The target was an unannotated protein from an Actinomycetes bacterium, possibly a single domain of it.

Target sequence: MKSGRRIAFDYGDTRIGVALSDLHAILASPLTVLLREDAGLTDQLTALFLEHEPIAIYLGNPLHLSGVAGASSSKVSDFKALLESITEIPVILIDERMSTTSGLKSLREAGVDSRKAKELIDAVAAVAILEQGIAMEQK

Starting minibinder, 78 residues: SKEEEDEAIFNISVNFLAPRLAAAAKEMKKAGISKAERREILENGMEAVVKVMMGDSAEPVKERFRKKNKKYIKELLQ

Co-folded model of the target and the binder:
Amino acid sequence: MKSGRRIAFDYGDTRIGVALSDLHAILASPLTVLLREDAGLTDQLTALFLEHEPIAIYLGNPLHLSGVAGASSSKVSDFKALLESITEIPVILIDERMSTTSGLKSLREAGVDSRKAKELIDAVAAVAILEQGIAMEQK
Amino acid sequence: SKEEEDEAIFNISVNFLAPRLAAAAKEMKKAGISKAERREILENGMEAVVKVMMGDSAEPVKERFRKKNKKYIKELLQ
Repeated sequence: MKSGRRIAFDYGDTRIGVALSDLHAILASPLTVLLREDAGLTDQLTALFLEHEPIAIYLGNPLHLSGVAGASSSKVSDFKALLESITEIPVILIDERMSTTSGLKSLREAGVDSRKAKELIDAVAAVAILEQGIAMEQK
Repeated sequence: SKEEEDEAIFNISVNFLAPRLAAAAKEMKKAGISKAERREILENGMEAVVKVMMGDSAEPVKERFRKKNKKYIKELLQ
């Protein structure tokens, strides 16, 4: 496996969960949560890539977007195009059905319904996406 | 209450991260990664959780998380 950090995005309806790995791609950790419609989103993404210098981007590809009428996979495709417009780092789609979600189940079982709980779920989803991307590299 | 919710989020965040830290420490040690670098990786992972999960949470909760983190990481670096 090539040395370098990997970064992952969980592209949600309001928030984008972000996770980052260490240089050896052994520990995936939550990094931040971004707002999809923030006017400074492109600048925030550019700053993340400059600061952390990831060698691969994993982008979650949701199968179903319940409650988002007419907002199918096209929003993920638009975000992928945005990423490709600001960096040459490879963007690899991760099928969310193949990622582990044990952390998400723990949070939902606790019944936490606050803004902080929603951010936590987004961050955990991004970690799961990153773990799946890293696991695919190590086969 | 807010305090109860903060405590629940804190406990869930620790339970999510602890098994991941343990697995990572074992794998890093097996891979020959130095003790100093393993400490840095584990500490950065825990601090990232604090940053994302706690936001503007009360500083005493963040400090308790950091205290538990120090003890746990020390044990993992055996």

All structures and binding changes described here were predicted by computer, not measured.

## Trial 1: I33F

I33F gave a far worse predicted binder. In the starting design, which served as the parent, I33 sat in a binder loop and rested against the target's H24. With phenylalanine there, no reliable binding pose emerged. The larger, rigid ring may have been hard to fit beside the histidine.

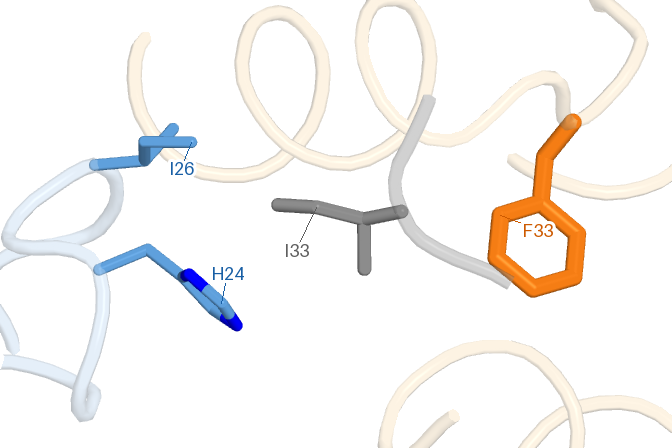
I33F overlaid on the parent's pose, with the old side chain in gray, the new one in orange and target residues H24 and I26 in blue. Here and below, any dashes link polar atoms that lie close in one sampled model; the description keeps to bonds found in a majority of the models.

## Trial 2: L21W

Swapping in L21W made the design a stronger predicted binder. Both side chains reached from the binder's first helix to the target's L27, so the mutation added no new partner. The broad tryptophan ring plausibly covered that hydrophobic residue more fully. This design became the parent.

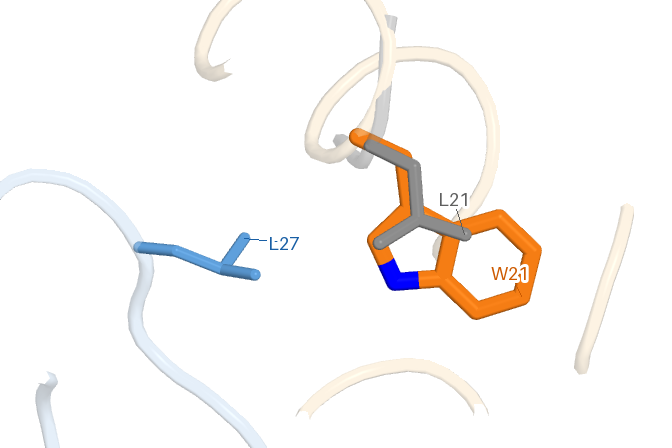
L21W beside target residue L27.

## Trial 3: E27L

The sequence containing E27L was predicted to bind far more loosely. The parent's E27, in the first helix, lay against the target's I26. Leucine might seem a natural partner for isoleucine, yet the variant could not be placed on the target with confidence. The glutamate apparently offered something beyond nonpolar contact.

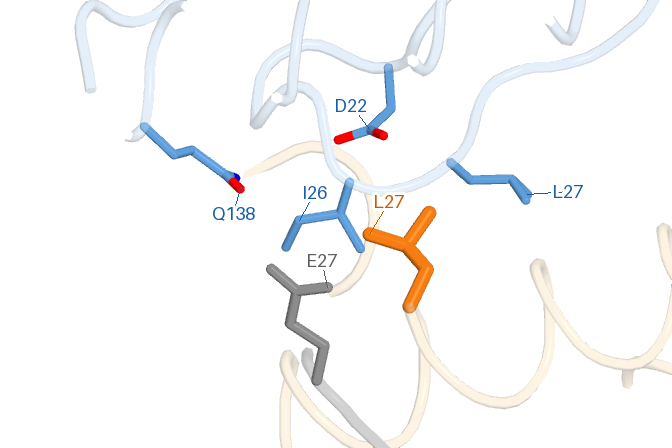
E27L overlaid on the parent's pose, near target residues D22, I26, L27 and Q138.

## Trial 4: R20A

R20A produced a much worse binder in the prediction. Arginine had extended from the first helix to form a salt bridge with the target's E131. Alanine, short and uncharged, only grazed the target's L27 and E131. Losing the charge pair was the likely cost, and a new contact between binder F16 and target L107 did not compensate.

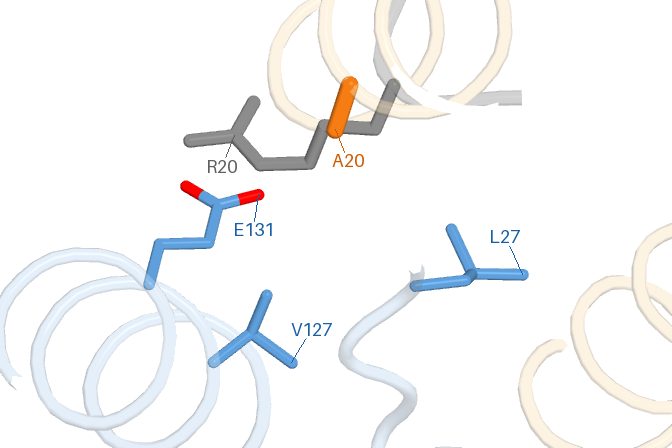
R20A with target residues L27, V127 and E131.

## Trial 5: M28F

Introducing M28F left predicted binding far weaker. The methionine, in the first helix, had touched the target's I26, while phenylalanine reached its D22 and L27 as well. Elsewhere, binder A48 met target L31, and binder V52 left target P30 and L31 for E119. Making room for the ring may have disturbed better packing along the second helix.

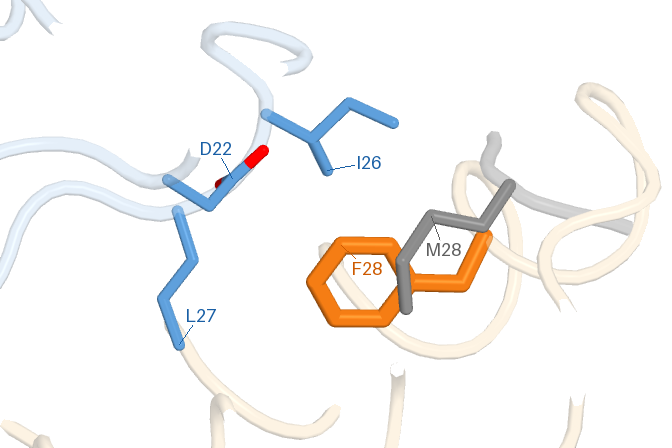
M28F with target residues D22, I26 and L27.

## Trial 6: A24E

With A24E, the modelled design bound much more loosely. This first-helix alanine had nestled against the target's L27. Glutamate kept that contact and added target I26, but brought its negative charge near the target's E131. Crowding, charge repulsion or both could explain the loss.

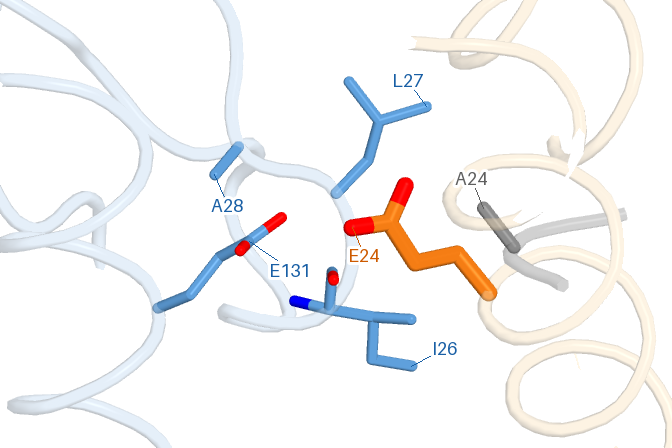
A24E among target residues I26, L27, A28 and E131.

## Trial 7: E27W

E27W made for a far worse predicted binder. Tryptophan only brushed the target's I26, where glutamate had packed, and the pose shifted. Binder E37 lost its packing against target H24, and binder V52 came away from target P30 and L31. Together with E27L, this suggested that position 27 was poorly suited to hydrophobic replacements.

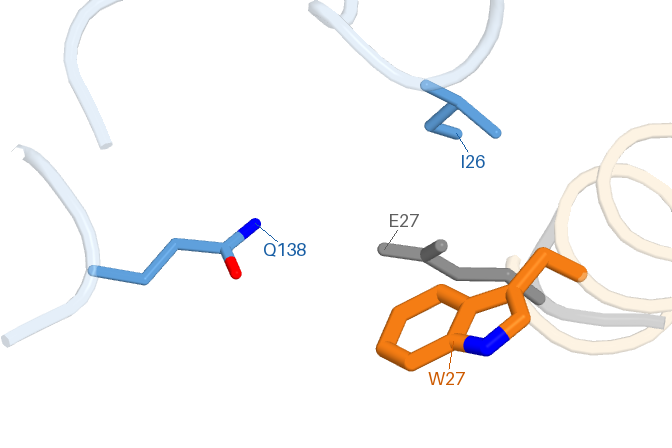
E27W near target residues I26 and Q138.

## Trial 8: E5G

Swapping in E5G left the design about as good a predicted binder as the parent. Near the start of the first helix, E5 had made a hydrogen bond to the target's S114. Glycine gave that up and made only glancing contact with target L120. The bond seemed to contribute little, as is common when water can substitute. The mutation was not kept.

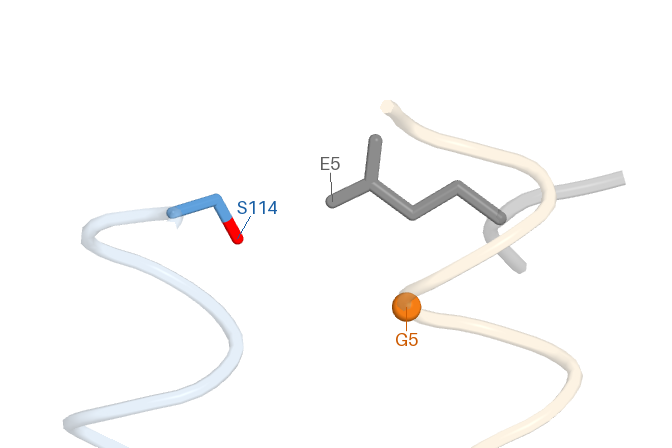
E5G beside target residue S114.

## Trial 9: E37R

The sequence containing E37R was computed to bind far more loosely. In the binder's second helix, E37 had both packed against the target's H24 and hydrogen-bonded to it. Arginine merely skimmed target L23 and H24, probably because its long, positive side chain could not replace a hydrogen-bond acceptor. Binder I9 gained contact with target K116 without rescuing the design.

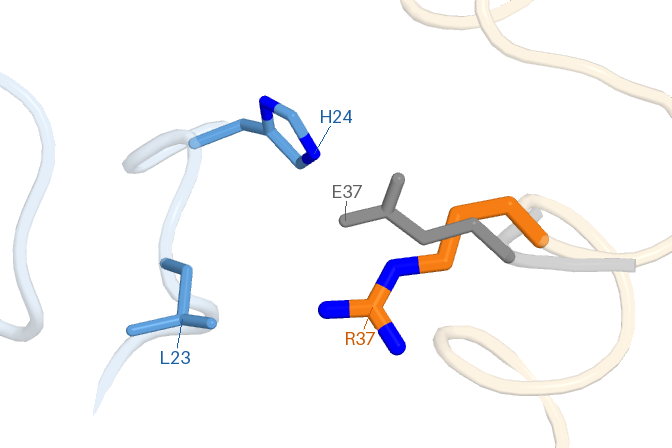
E37R with target residues L23 and H24.

## Trial 10: F16L

F16L brought essentially no change in predicted binding. The parent's F16, in the first helix, touched the target's G103 and V124, whereas leucine touched G103 and L120. Binder I9 traded target L120 for K116, a lysine that also gained a salt bridge with binder D6 and an unfavorable neighbor in binder K2. These changes may have balanced out, and the parent was retained.

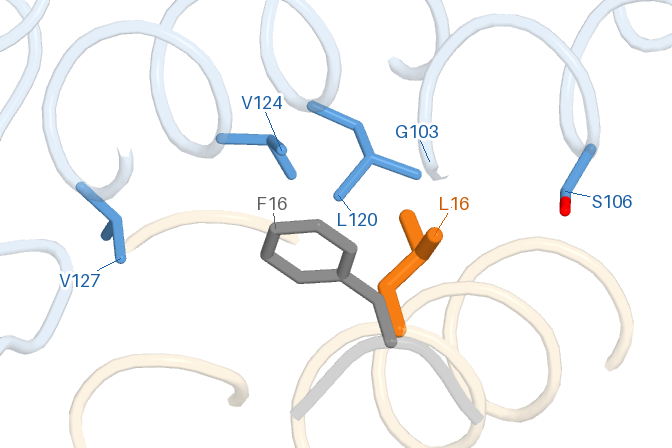
F16L among target residues G103, S106, L120, V124 and V127.

## Trial 11: A24L

Introducing A24L made the design a far weaker predicted binder. Alanine had fitted against the target's L27, but the leucine variant had no dependable pose. Since both a charged and a hydrophobic replacement had fared badly, the simplest reading was that position 24 had little spare room.

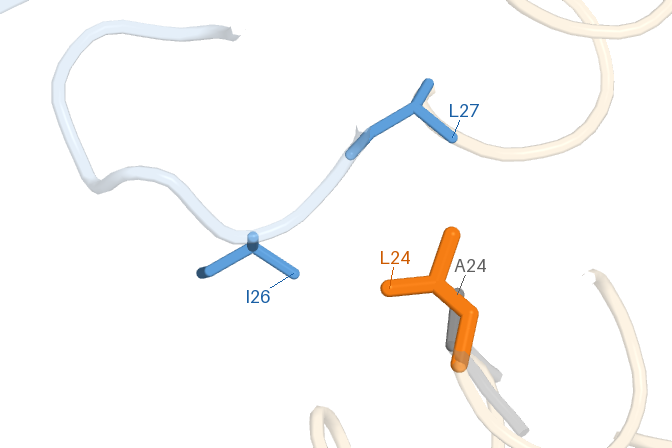
A24L beside target residues I26 and L27.

## Trial 12: F16T

The sequence containing F16T was predicted to bind about as tightly as the parent. Threonine preserved the contacts with target G103 and V124. Binder S13 picked up target L120, binder R20 reached target V127, and binder I9 again exchanged target L120 for K116. An aromatic ring appeared unnecessary at position 16, though with no gain the parent kept it.

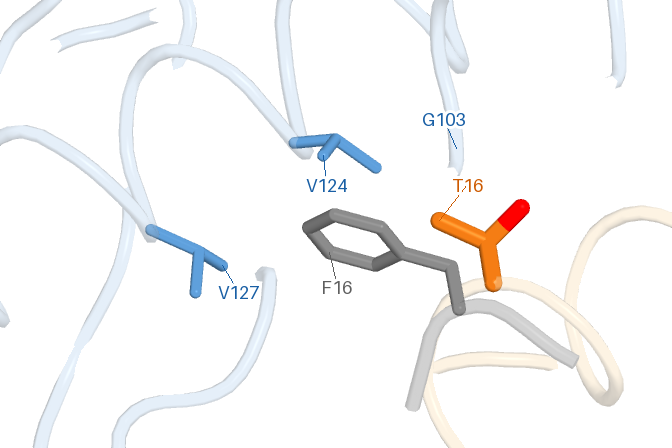
F16T with target residues G103, V124 and V127.

## Trial 13: E4M

E4M gave a better predicted binder. Neither glutamate nor methionine made a lasting target contact from this spot early in the first helix. Binder I9 gained packing against target K116, but that had also happened in variants that did not improve, so the contacts did not explain the result. E4M joined L21W in the new parent.

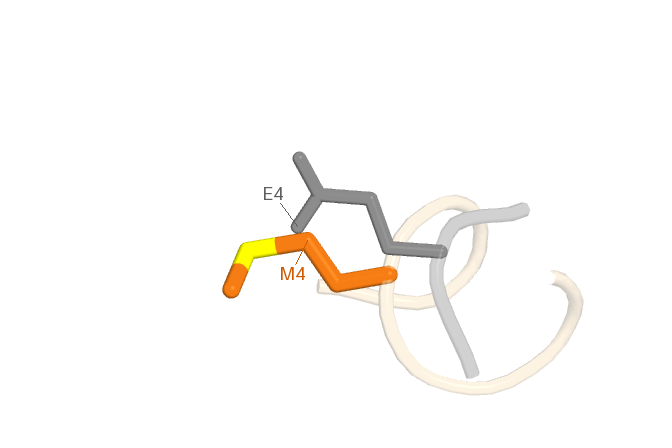
E4M, with no target residue close enough to be drawn.

## Trial 14: I41Y

Swapping in I41Y greatly weakened predicted binding. From the second helix, isoleucine had lain against the target's D22 and L27. Tyrosine kept D22 but exchanged L27 for H24, and among other shifts, binder E37 lost both its hydrogen bond and its packing with that histidine. The bulky ring may have displaced a useful neighbor.

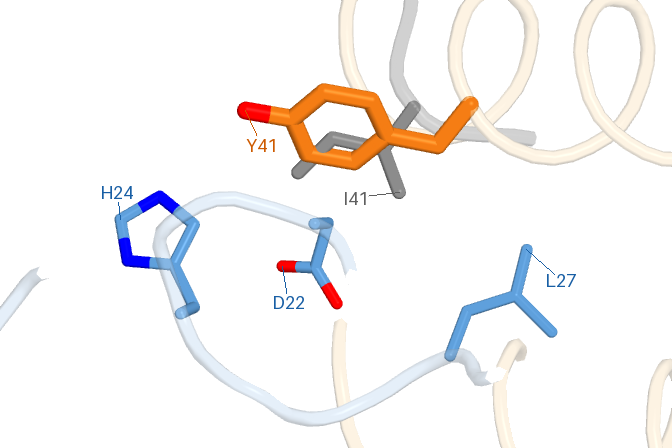
I41Y with target residues D22, H24 and L27.

## Trial 15: V52I

With V52I, the design was expected to bind more loosely. This second-helix valine had sat on the target's P30 and L31, while isoleucine met its T32, E119 and L120 instead. In the wider rearrangement, binder F16 and M53 lost target P30 and binder L17 gained it. One extra carbon was apparently enough to upset a close fit.

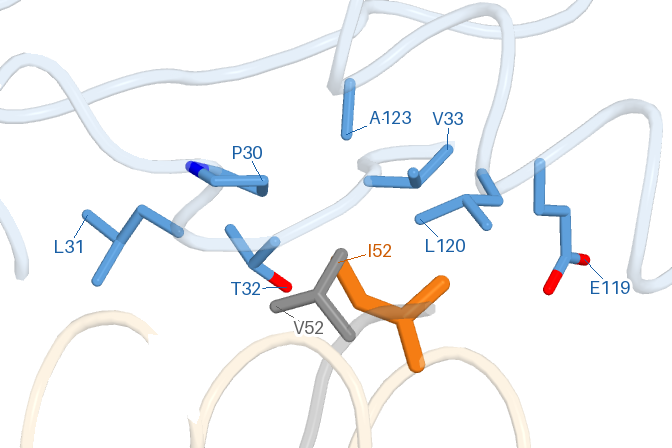
V52I among target residues P30, L31, T32, V33, E119, L120 and A123.

## Trial 16: M53T

M53T yielded a worse predicted binder. In the second helix, methionine had spanned the target's P30 and L120, but threonine reached only L120. Binder L17 replaced F16 against target P30, and binder V52 lost target L31. A long, flexible, nonpolar side chain probably bridged this surface better than a short, polar one.

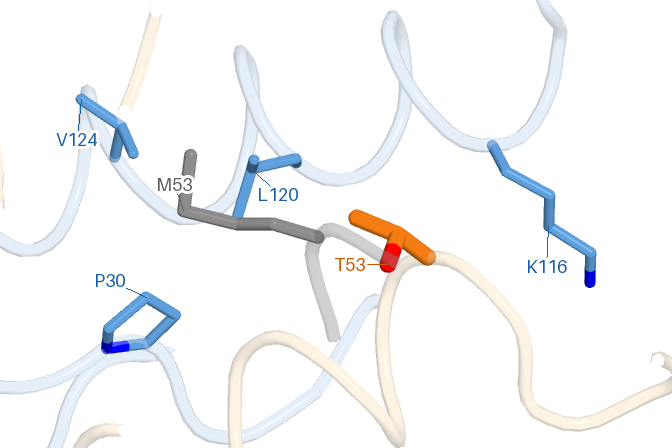
M53T with target residues P30, K116, L120 and V124.

## Trial 17: E37D

Introducing E37D left the design a weaker binder in the prediction. Aspartate preserved the negative charge but made no stable target contact, giving up the hydrogen bond and packing with target H24. Because aspartate is one carbon shorter than glutamate, the result suggested that reach mattered here and charge alone was not enough.

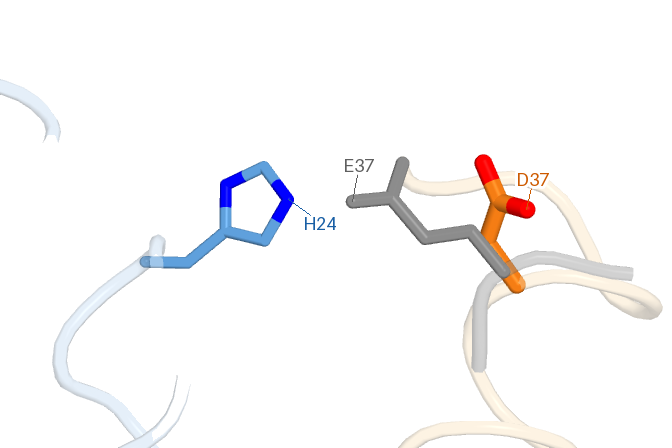
E37D near target residue H24.

## Trial 18: E37H

The sequence containing E37H was predicted to bind far more loosely. Histidine also failed to hold the target's H24, and among changes farther away, binder V52 lost target P30 and L31. Every replacement tried for E37 had removed its hydrogen bond, pointing to a need for glutamate's combination of length and chemistry.

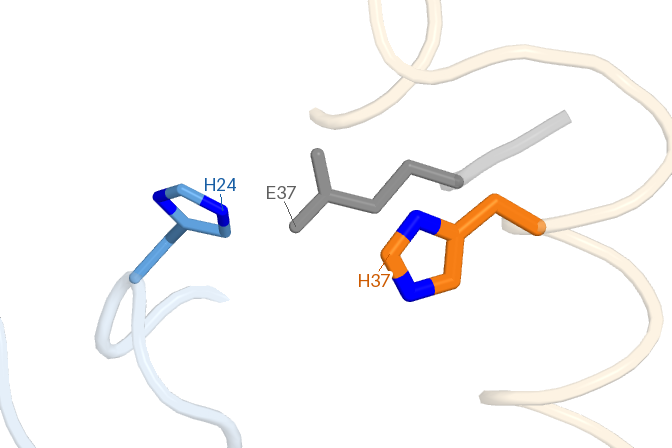
E37H near target residue H24.

## Trial 19: I12E

I12E gave a worse predicted binder. In the first helix, isoleucine had covered the target's L107 and A110, while glutamate retained only L107. Placing a charge against this nonpolar patch probably cost more than was recovered by a new salt bridge between binder D6 and target K116.

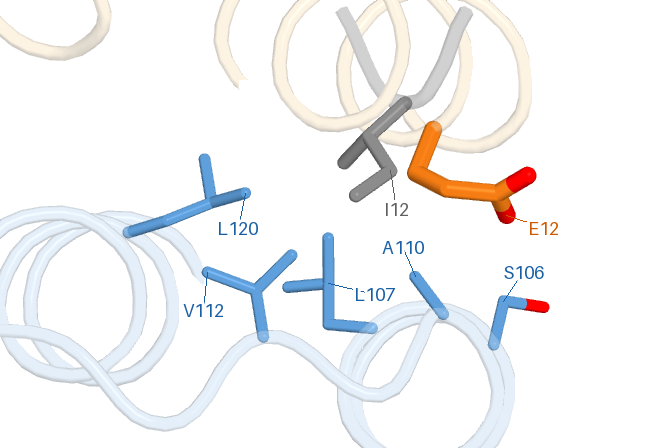
I12E among target residues S106, L107, A110, V112 and L120.

## What this target wants from a binder

The best design carried E4M/L21W and was predicted to bind far better than the starting sequence, with a confidently modelled interface.

Final sequence: SKEMEDEAIFNISVNFLAPRWAAAAKEMKKAGISKAERREILENGMEAVVKVMMGDSAEPVKERFRKKNKKYIKELLQ

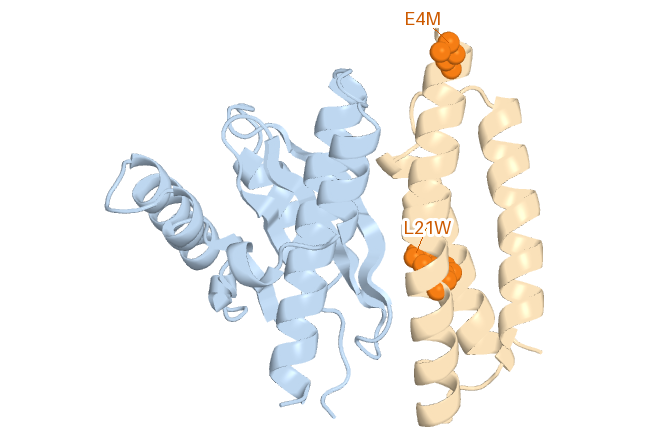
The final complex, with the target in pale blue, the binder in pale orange and the side chains changed by E4M/L21W as orange spheres.

The predictions favored a close fit around the target's H24, I26 and L27. On the binder, that meant tryptophan at 21, a small alanine at 24, a flexible methionine at 28 and isoleucines at 33 and 41. Although a ring helped at 21, aromatic replacements at 27, 28, 33 and 41 were all strongly disfavored.

Three charged binder residues were worth preserving: R20 for its salt bridge to target E131, E37 for its hydrogen bond to target H24, and E27, which outperformed both hydrophobic alternatives beside target I26. Elsewhere the predictions preferred well-sized nonpolar side chains, with binder I12 on target L107 and A110, binder V52 on target P30 and L31, and binder M53 across target P30 and L120.

Binder positions 5 and 16 tolerated the smaller residues tried, and methionine was favored at 4 without an evident interface role. The changes to avoid were added bulk at 24 or 52, negative charge at 12 or 24, and shorter side chains at 20, 37 or 53.